The target is a CCL2-like lectin domain-containing protein from Crepidotus variabilis.

Target sequence: MSKPTAGRYVIYSRVLSSTGQKLSLTYSGNQNEGLTITPLANTPKQMWVIKDSSSTTSYISPYTSSGDEVGWGAGPVVLPPGGYVWTLRGGDWGYTIQDGAKTAYWSVGNAAVNTKVSIGKDNGTLSRWIFEKA

Starting binder sequence: QKRLSPEERFERLRSQPESDEEARELFDKYIEVIRTEDDDLPVILSAVRRLAYIFRDRPESGRVISILTELLKRKIEKRRRQ

This is the structural model for those sequences.
């Protein structure tokens, strides 16, 4: 098993939109707003910095505010740093992103533009993510 | 009915167990993580934060906080002896 190496990534859903677009994890720029998926365009708001914490856990920071961290609100949400770690594990369908205790998965309810990312039960391919170095 | 602010909508979407049995299962799972994880403090904190959030409005919240406090004291004492 392996997690992504530390570095800068775009992170997009394993599942394409109904029109075939890659749907990339997007930070709105506002800490109180949840993360969404939007068509991959390699904008700074679609870039994420992965930093090591342990062999299986990492911090995830938005590129546009790399001192901040993604933590667990209603779903993943950008917060000031607080030691928020995520368990990243690679598999055949892409990566899963789980909390540090591996109880829940980042997922979307459907592969549609502007869908909010949630954290909950494993939703199959909708809980799988592709990490590409950016 | 009034429209919810973005913060209120976000709060209503926050993950909560759907039943008392699910809450107990999550409690047991997070407690086991806290009890068994000795080195990765952020993982311990993740479990503690989830328990505090899940039980914040439940009648047993005080008992949950007492249990967490005792577990964390034991972990601090264990680390100081190493």
């Amino acid at each position: 098993m392996s997690k992504p190496t530390a570095g800068r990534y775009v992170i997009y859903s394993r599942v394409l939109s109904s029109t075939g677009q890659k749907l990339s994890l997007t930070y709105s720029g506002n800490q109180n707003e949840g993360l969404t998926i939007t068509p991959l365009a390699n904008t700074p708001k679609q870039m994420w910095v992965i930093k090591d914490s342990s062999s299986t856990t990492s911090y995830i920071s938005p590129y546009t505010s790399s001192g901040d961290e993604v933590g667990w609100g209603a779903g993943p949400v950008v917060l000031p740093p607080g030691g928020y770690v995520w368990t990243l594990r690679g598999g055949d369908w892409g990566y899963t992103i789980q909390d540090g205790a591996k109880t829940a998965y980042w997922s979307v309810g459907n592969a549609a533009v502007n869908t909010k990312v949630s954290i909950g039960k494993d939703n199959g391919t909708l809980s799988r993510w592709i990490f590409e170095k950016a | 009915q009034k429209r919810l602010s973005p913060e209120e909508r976000f709060e209503r979407l926050r993950s909560q167990p759907e039943s008392d049995e699910e809450a107990r299962e999550l409690f047991d799972k997070y407690i086991e993580v806290i009890r068994t994880e000795d080195d990765d403090l952020p993982v311990i904190l993740s479990a503690v934060r989830r328990l505090a959030y899940i039980f914040r409005d439940r009648p047993e919240s005080g008992r949950v906080i007492s249990i967490l406090t005792e577990l964390l004291k034991r972990k601090i004492e264990k680390r100081r002896r190493q």

Every structure and change in binding described here is a computed prediction, with nothing measured in the lab.

## Trial 1: S46N

The binder's S46, in helix 3, only grazes the target's D99, G100 and A101. If S46N were made, would predicted binding suffer? No, it would improve, and this variant becomes the parent sequence.

N46 hydrogen-bonds to the backbone of target G83 and packs against Y84, so the longer amide probably reaches a partner that serine cannot. The binder also shifts, adding hydrogen bonds from its K29 to the target's K102 backbone and from its D40 to target S53.

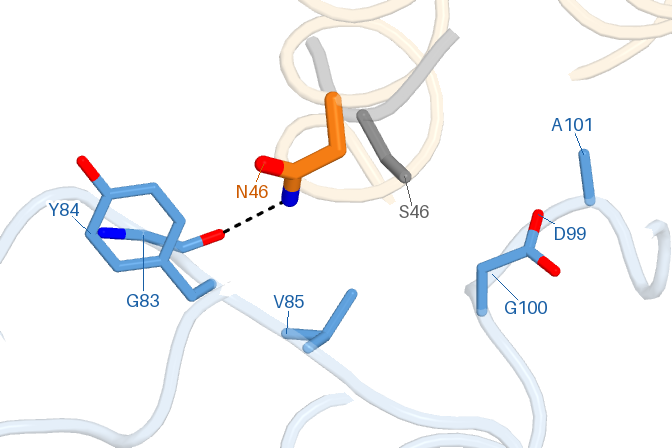
S46N beside target G83, Y84, V85 and D99 to A101, with the old side chain gray, the new one orange and target residues blue. The close-ups each come from a single predicted structure, whose polar contacts are dashed; only those that persist from model to model count as bonds in the text.

## Trial 2: E11Q

The binder's E11, in helix 1, has no lasting contact with the target. Does E11Q hurt predicted binding? No, it is essentially unchanged, and the parent sequence stays.

Q11 brushes target G73, and binder R14 gains a hydrogen bond to the backbone of target W72, but these apparently add little.

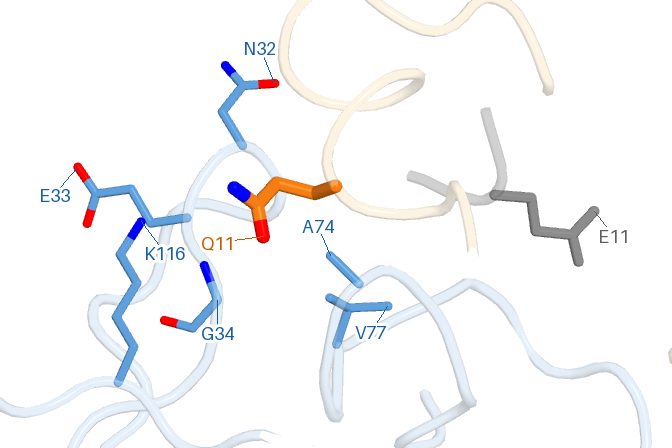
E11Q with target N32, E33, G34, A74, V77 and K116, the two designs superimposed.

## Trial 3: R50Y

The binder's R50, in helix 3, lies against target W72. Should R50Y be considered a gain-of-binding variant? No, it is predicted to lose a great deal of binding, and it is dropped.

No reliable bound structure emerges. Arginine can lay its flat, positive tip over a tryptophan ring, an arrangement that a stiff, neutral tyrosine may be unable to copy.

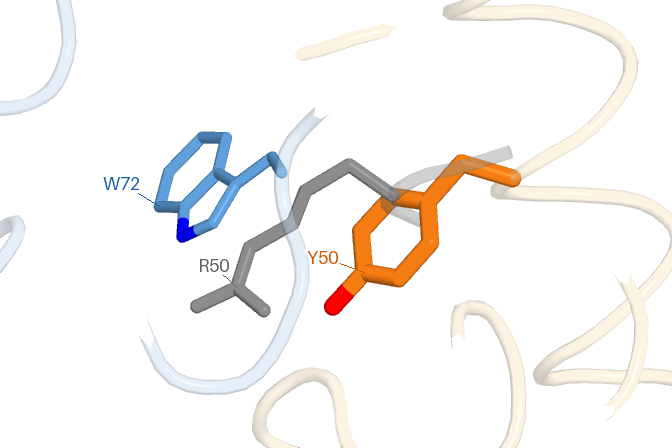
R50Y beside target W72.

## Trial 4: E11Q/L26I/R49N/R50Q

On the binder, E11 is free of the target, L26 rests on target T103, R49 engages the G82 backbone and Y84, and R50 meets W72. Is E11Q/L26I/R49N/R50Q a predicted gain, loss or wash? A large loss, so the parent sequence stands.

The variant cannot be placed on the target with confidence. Removing both arginines is a plausible cause, though no single mutation can be blamed.

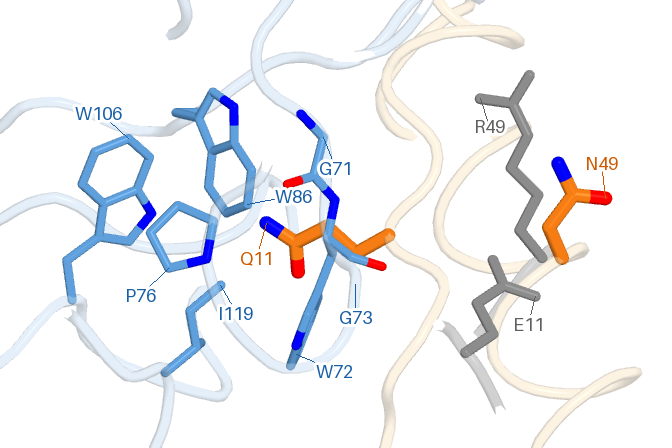
R49N and E11Q with target residues including G71, W72, G73 and P76, the two designs superimposed.

## Trial 5: F10L

In the parent sequence, F10 of helix 1 makes no consistent target contact. Is F10L expected to hurt or help binding? Neither, and it is not kept.

L10 packs against target V77, but this small hydrophobic contact seems to count for little.

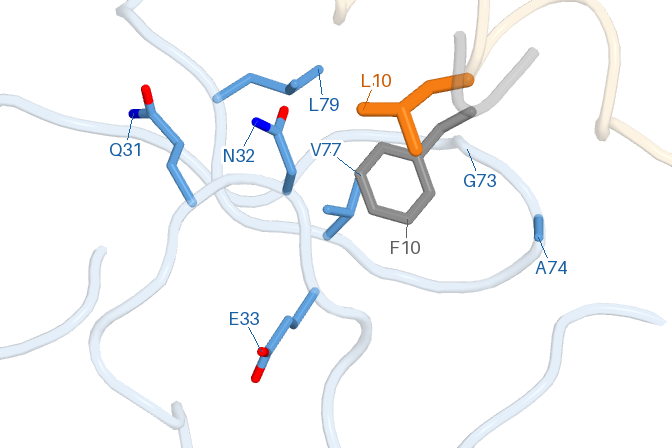
F10L with target residues including G73, A74, V77 and L79.

## Trial 6: P42N

The binder's P42, in helix 3, sits against target V85. If P42N were made, would modelled binding suffer? No, it would improve, and the mutation joins the parent sequence.

N42 still touches target V85, now meets G83, and hydrogen-bonds to S53 and Y59. Proline's side chain offers nothing to those hydroxyls, whereas an amide can both donate and accept. That likely outweighs the hydrogen bonds lost between binder K29 and target K102, and between binder D40 and target S54.

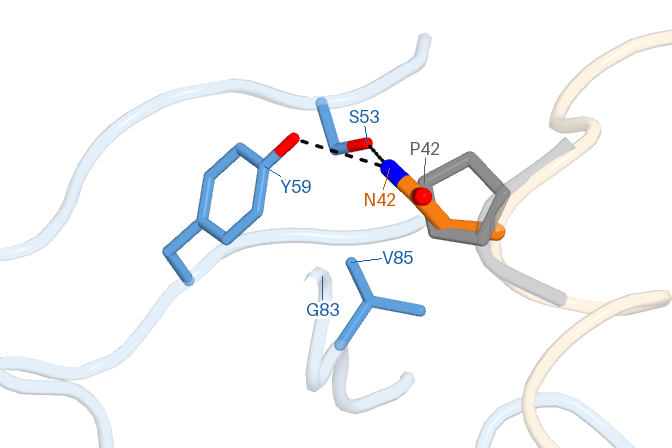
P42N among target S53, Y59, G83 and V85.

## Trial 7: L4I

The binder's L4 lies in a loop, with no persistent target contact. Does L4I hurt predicted binding? No, it holds about level, and the parent sequence is unchanged.

I4 merely skims target N32, so this conservative swap probably has little to act on.

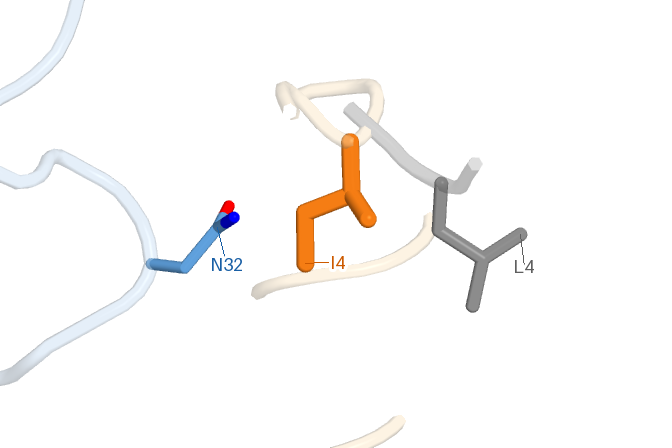
L4I near target N32.

## Trial 8: V43L

The binder's V43, in helix 3, packs against target G100. Should V43L be considered a gain-of-binding variant? No, predicted binding falls sharply, and valine stays.

No trustworthy complex is obtained. Packing against glycine means lying close to the target's backbone, where leucine's extra length may not fit.

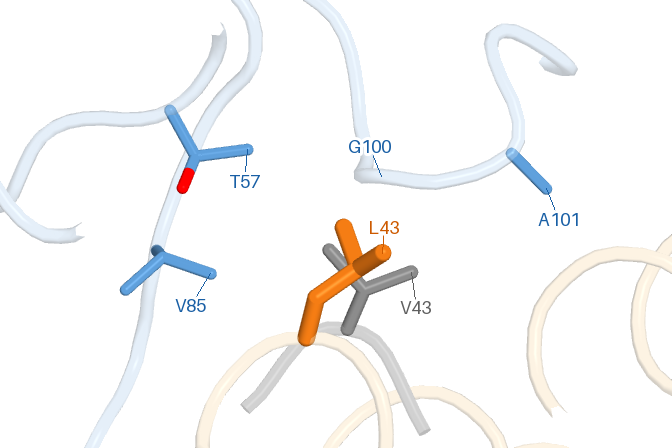
V43L with target T57, V85, G100 and A101.

## Trial 9: R50I

The binder's R50 still rests on target W72. Does R50I come out as a gain, a loss or a wash in the prediction? A loss, and it is set aside.

I50 also packs against W72, and binder R9 picks up target L79. Contact alone therefore seems insufficient. As with tyrosine, the missing ingredient may be arginine's charge or flexible reach.

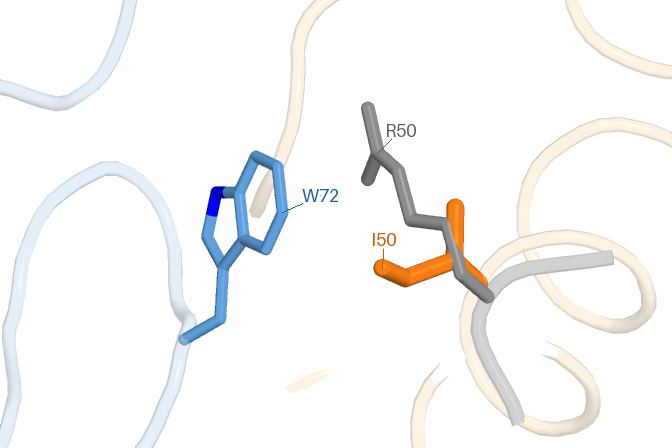
R50I beside target W72.

## Trial 10: R3E/E11Q/K29L/K78E

The binder's R3 grazes target N32 and its K29 lies on target T103, while its E11 and K78 have no stable contacts. Does R3E/E11Q/K29L/K78E hurt or help predicted binding? It helps, and all four mutations enter the parent sequence.

The binder settles into a shifted position, with its E3, L29 and E78 holding no steady contact and its Y30 leaving target A101. Q11 hydrogen-bonds to the backbones of target T103 and D122, packs against Y105, and uses its own backbone to bond with K121. The unmutated binder E7 now forms a salt bridge with target R89 and hydrogen bonds with Q98 and Y105.

This new anchoring of helix 1 probably explains the gain. No one mutation earns the credit, especially since E11Q alone was neutral in an earlier parent sequence.

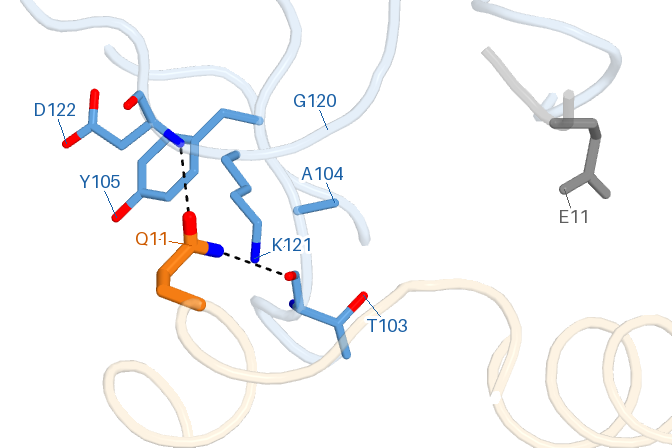
E11Q with target T103 to Y105 and G120 to D122, the two designs superimposed.

## Trial 11: R12I/Y30F/D39Q/V43A

The binder's R12 brushes target K121, Y30 packs against T103, D39 hydrogen-bonds to S54 and S55, and V43 covers G100 and A101. If R12I/Y30F/D39Q/V43A were made, would predicted binding suffer? Yes, severely, and none of these mutations is retained.

The prediction finds no convincing way to dock the variant. Losing the aspartate's grip on the serines or shrinking the valine could each matter, but their effects cannot be separated from the rest.

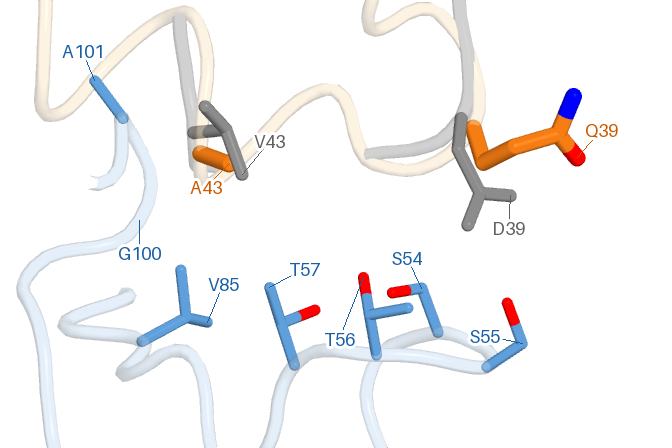
V43A and D39Q with target S54 to T57, V85, G100 and A101.

## Trial 12: L26M

The binder's L26, in helix 2, no longer has a steady target contact. Does L26M hurt computed binding? No, it helps, and it is carried into the parent sequence.

M26 makes no steady contact either, so the contacts do not explain the gain.

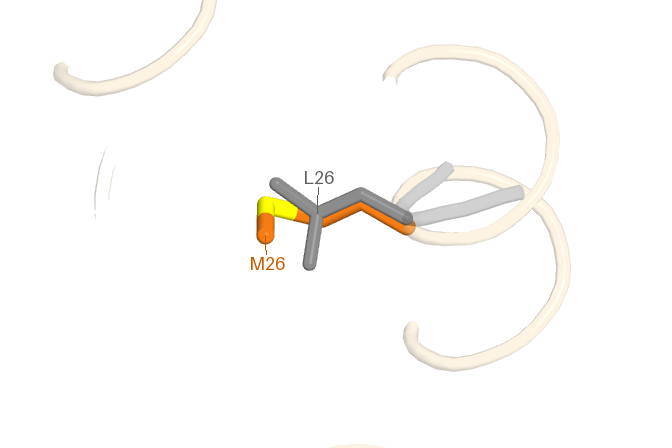
L26M, with no target residue close enough to draw.

## Trial 13: N42E

The binder's N42 hydrogen-bonds to target S53 and Y59 and packs against G83 and V85. Should N42E be considered a gain-of-binding variant? No, a large loss is predicted, so asparagine remains.

No dependable binding arrangement appears. Glutamate is longer and charged, and a site that tolerates proline and favors asparagine may need something compact and neutral.

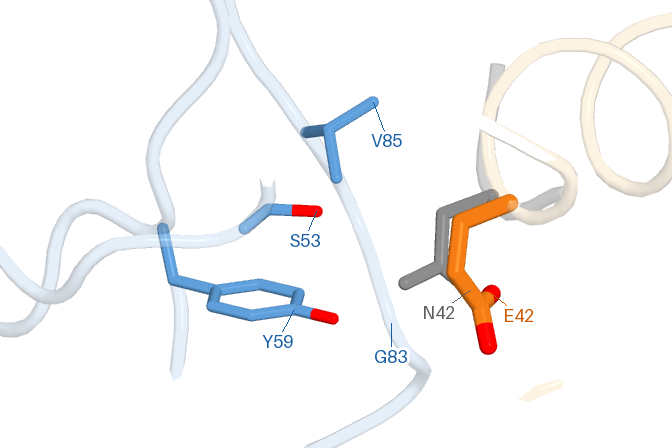
N42E among target S53, Y59, G83 and V85.

## Trial 14: E7Y

The binder's E7 forms a salt bridge with target R89, hydrogen-bonds to Q98 and Y105, and lies against K102. Is E7Y a modelled gain, loss or wash? A heavy loss, and the parent sequence is kept.

Y7 retains only the packing against K102. Binder Y30 gains a hydrogen bond to target T103, but binder Q11 loses its bonds to K121 and D122, and binder D39 its bond to S54. The carboxylate seems to steady contacts well beyond its own.

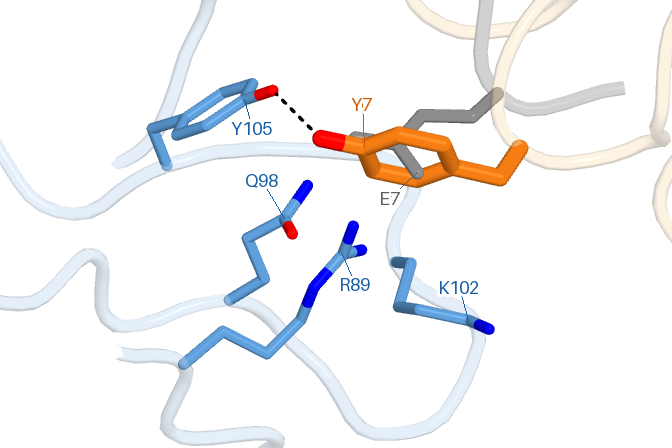
E7Y with target R89, Q98, K102 and Y105.

## Trial 15: E7S

The parent sequence again offers E7 to target R89, Q98, K102 and Y105. Would the smaller side chain of E7S hurt or help predicted binding? It would hurt greatly, so glutamate stays.

S7 has no lasting contact, and the binder sits differently on the target. With both a large and a small neutral residue faring badly, negative charge at the right reach is probably what counts.

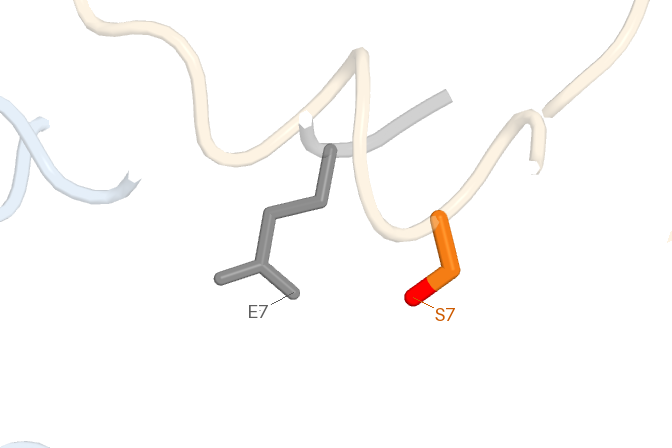
E7S with the two designs superimposed and no target residue close enough to draw.

## Trial 16: E7D/R14Y/V43I/R49N

The binder's E7 pairs with target R89, R14 skims K121, V43 rests on G100 and A101, and R49 engages G82 and Y84. If E7D/R14Y/V43I/R49N were made, would predicted binding suffer? Yes, badly, and the variant is discarded.

Its placement on the target is too uncertain to read. Aspartate may fall short of R89, and isoleucine may crowd G100, but this combination isolates neither idea.

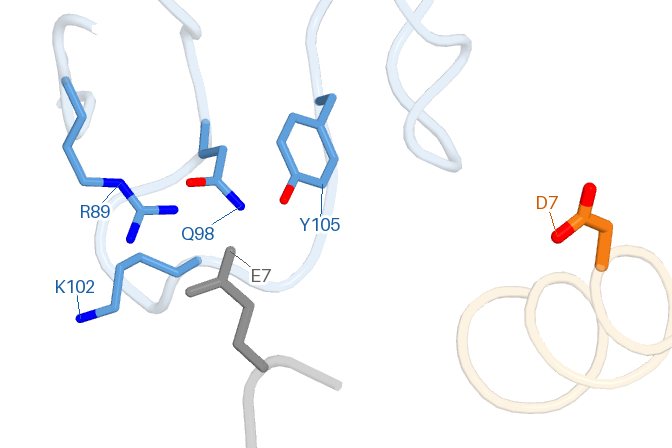
E7D with target R89, Q98, K102 and Y105, the two designs superimposed.

## Trial 17: R49Y

The binder's R49, in helix 3, hydrogen-bonds to the backbone of target G82 and packs against Y84. Does R49Y hurt predicted binding? Yes, it does, and arginine is retained.

Y49 keeps both contacts, and new hydrogen bonds join binder Y30 to target T103 and binder N46 to the V85 backbone. However, binder D39 lets go of target S54 and S55, and binder Q11 loses its backbone bond to K121. The ring may fit locally at the expense of distant contacts.

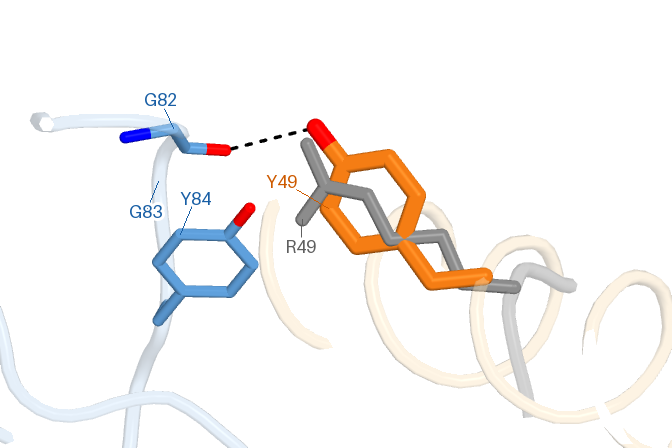
R49Y with target G82, G83 and Y84.

## What the predictions favor

The best design is the parent sequence from trial 12, carrying R3E/E11Q/L26M/K29L/P42N/S46N/K78E. It is predicted to bind far better than the starting binder, with a confidently modelled interface.

Final binder sequence: QKELSPEERFQRLRSQPESDEEAREMFDLYIEVIRTEDDDLNVILNAVRRLAYIFRDRPESGRVISILTELLKRKIEERRRQ

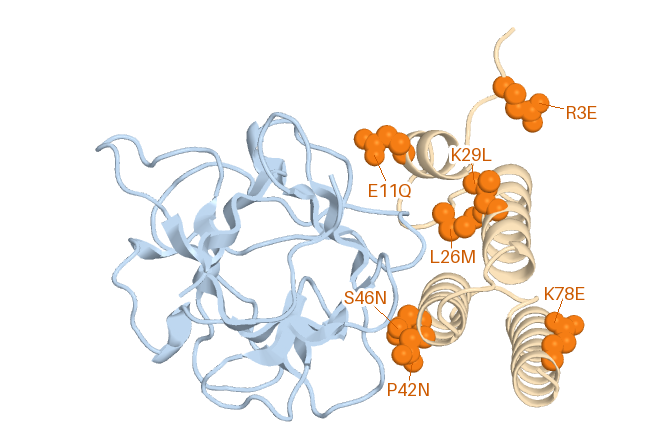
The final complex, with the target pale blue, the binder pale orange and side chains that differ from the start as orange spheres.

Along the binder's helix 3, the predictions favor asparagine at 42 for target S53 and Y59, and at 46 for the G83 backbone and Y84. They favor a compact valine at 43 against G100 and A101, and arginines at 49 and 50 for G82, Y84 and W72. Just before this helix, binder D39 and D40 supply carboxylates to target S53, S54, S55 and T57.

In helix 1, they favor glutamate at 7, facing target R89, Q98 and Y105. Binder Q11 and the backbone of L13 hold the target's K121 and D122 segment, while binder F10, Y30 and V33 give nonpolar packing over target T103 and A101. Methionine at binder position 26 is preferred for no evident reason.

The changes to avoid in the binder, by these predictions, are tyrosine or serine at 7, glutamate at 42, leucine at 43, tyrosine at 49, and tyrosine or isoleucine at 50. Overall, the modelled target favors closely fitted polar side chains, and bulkier or more hydrophobic replacements at these positions do not make up for them.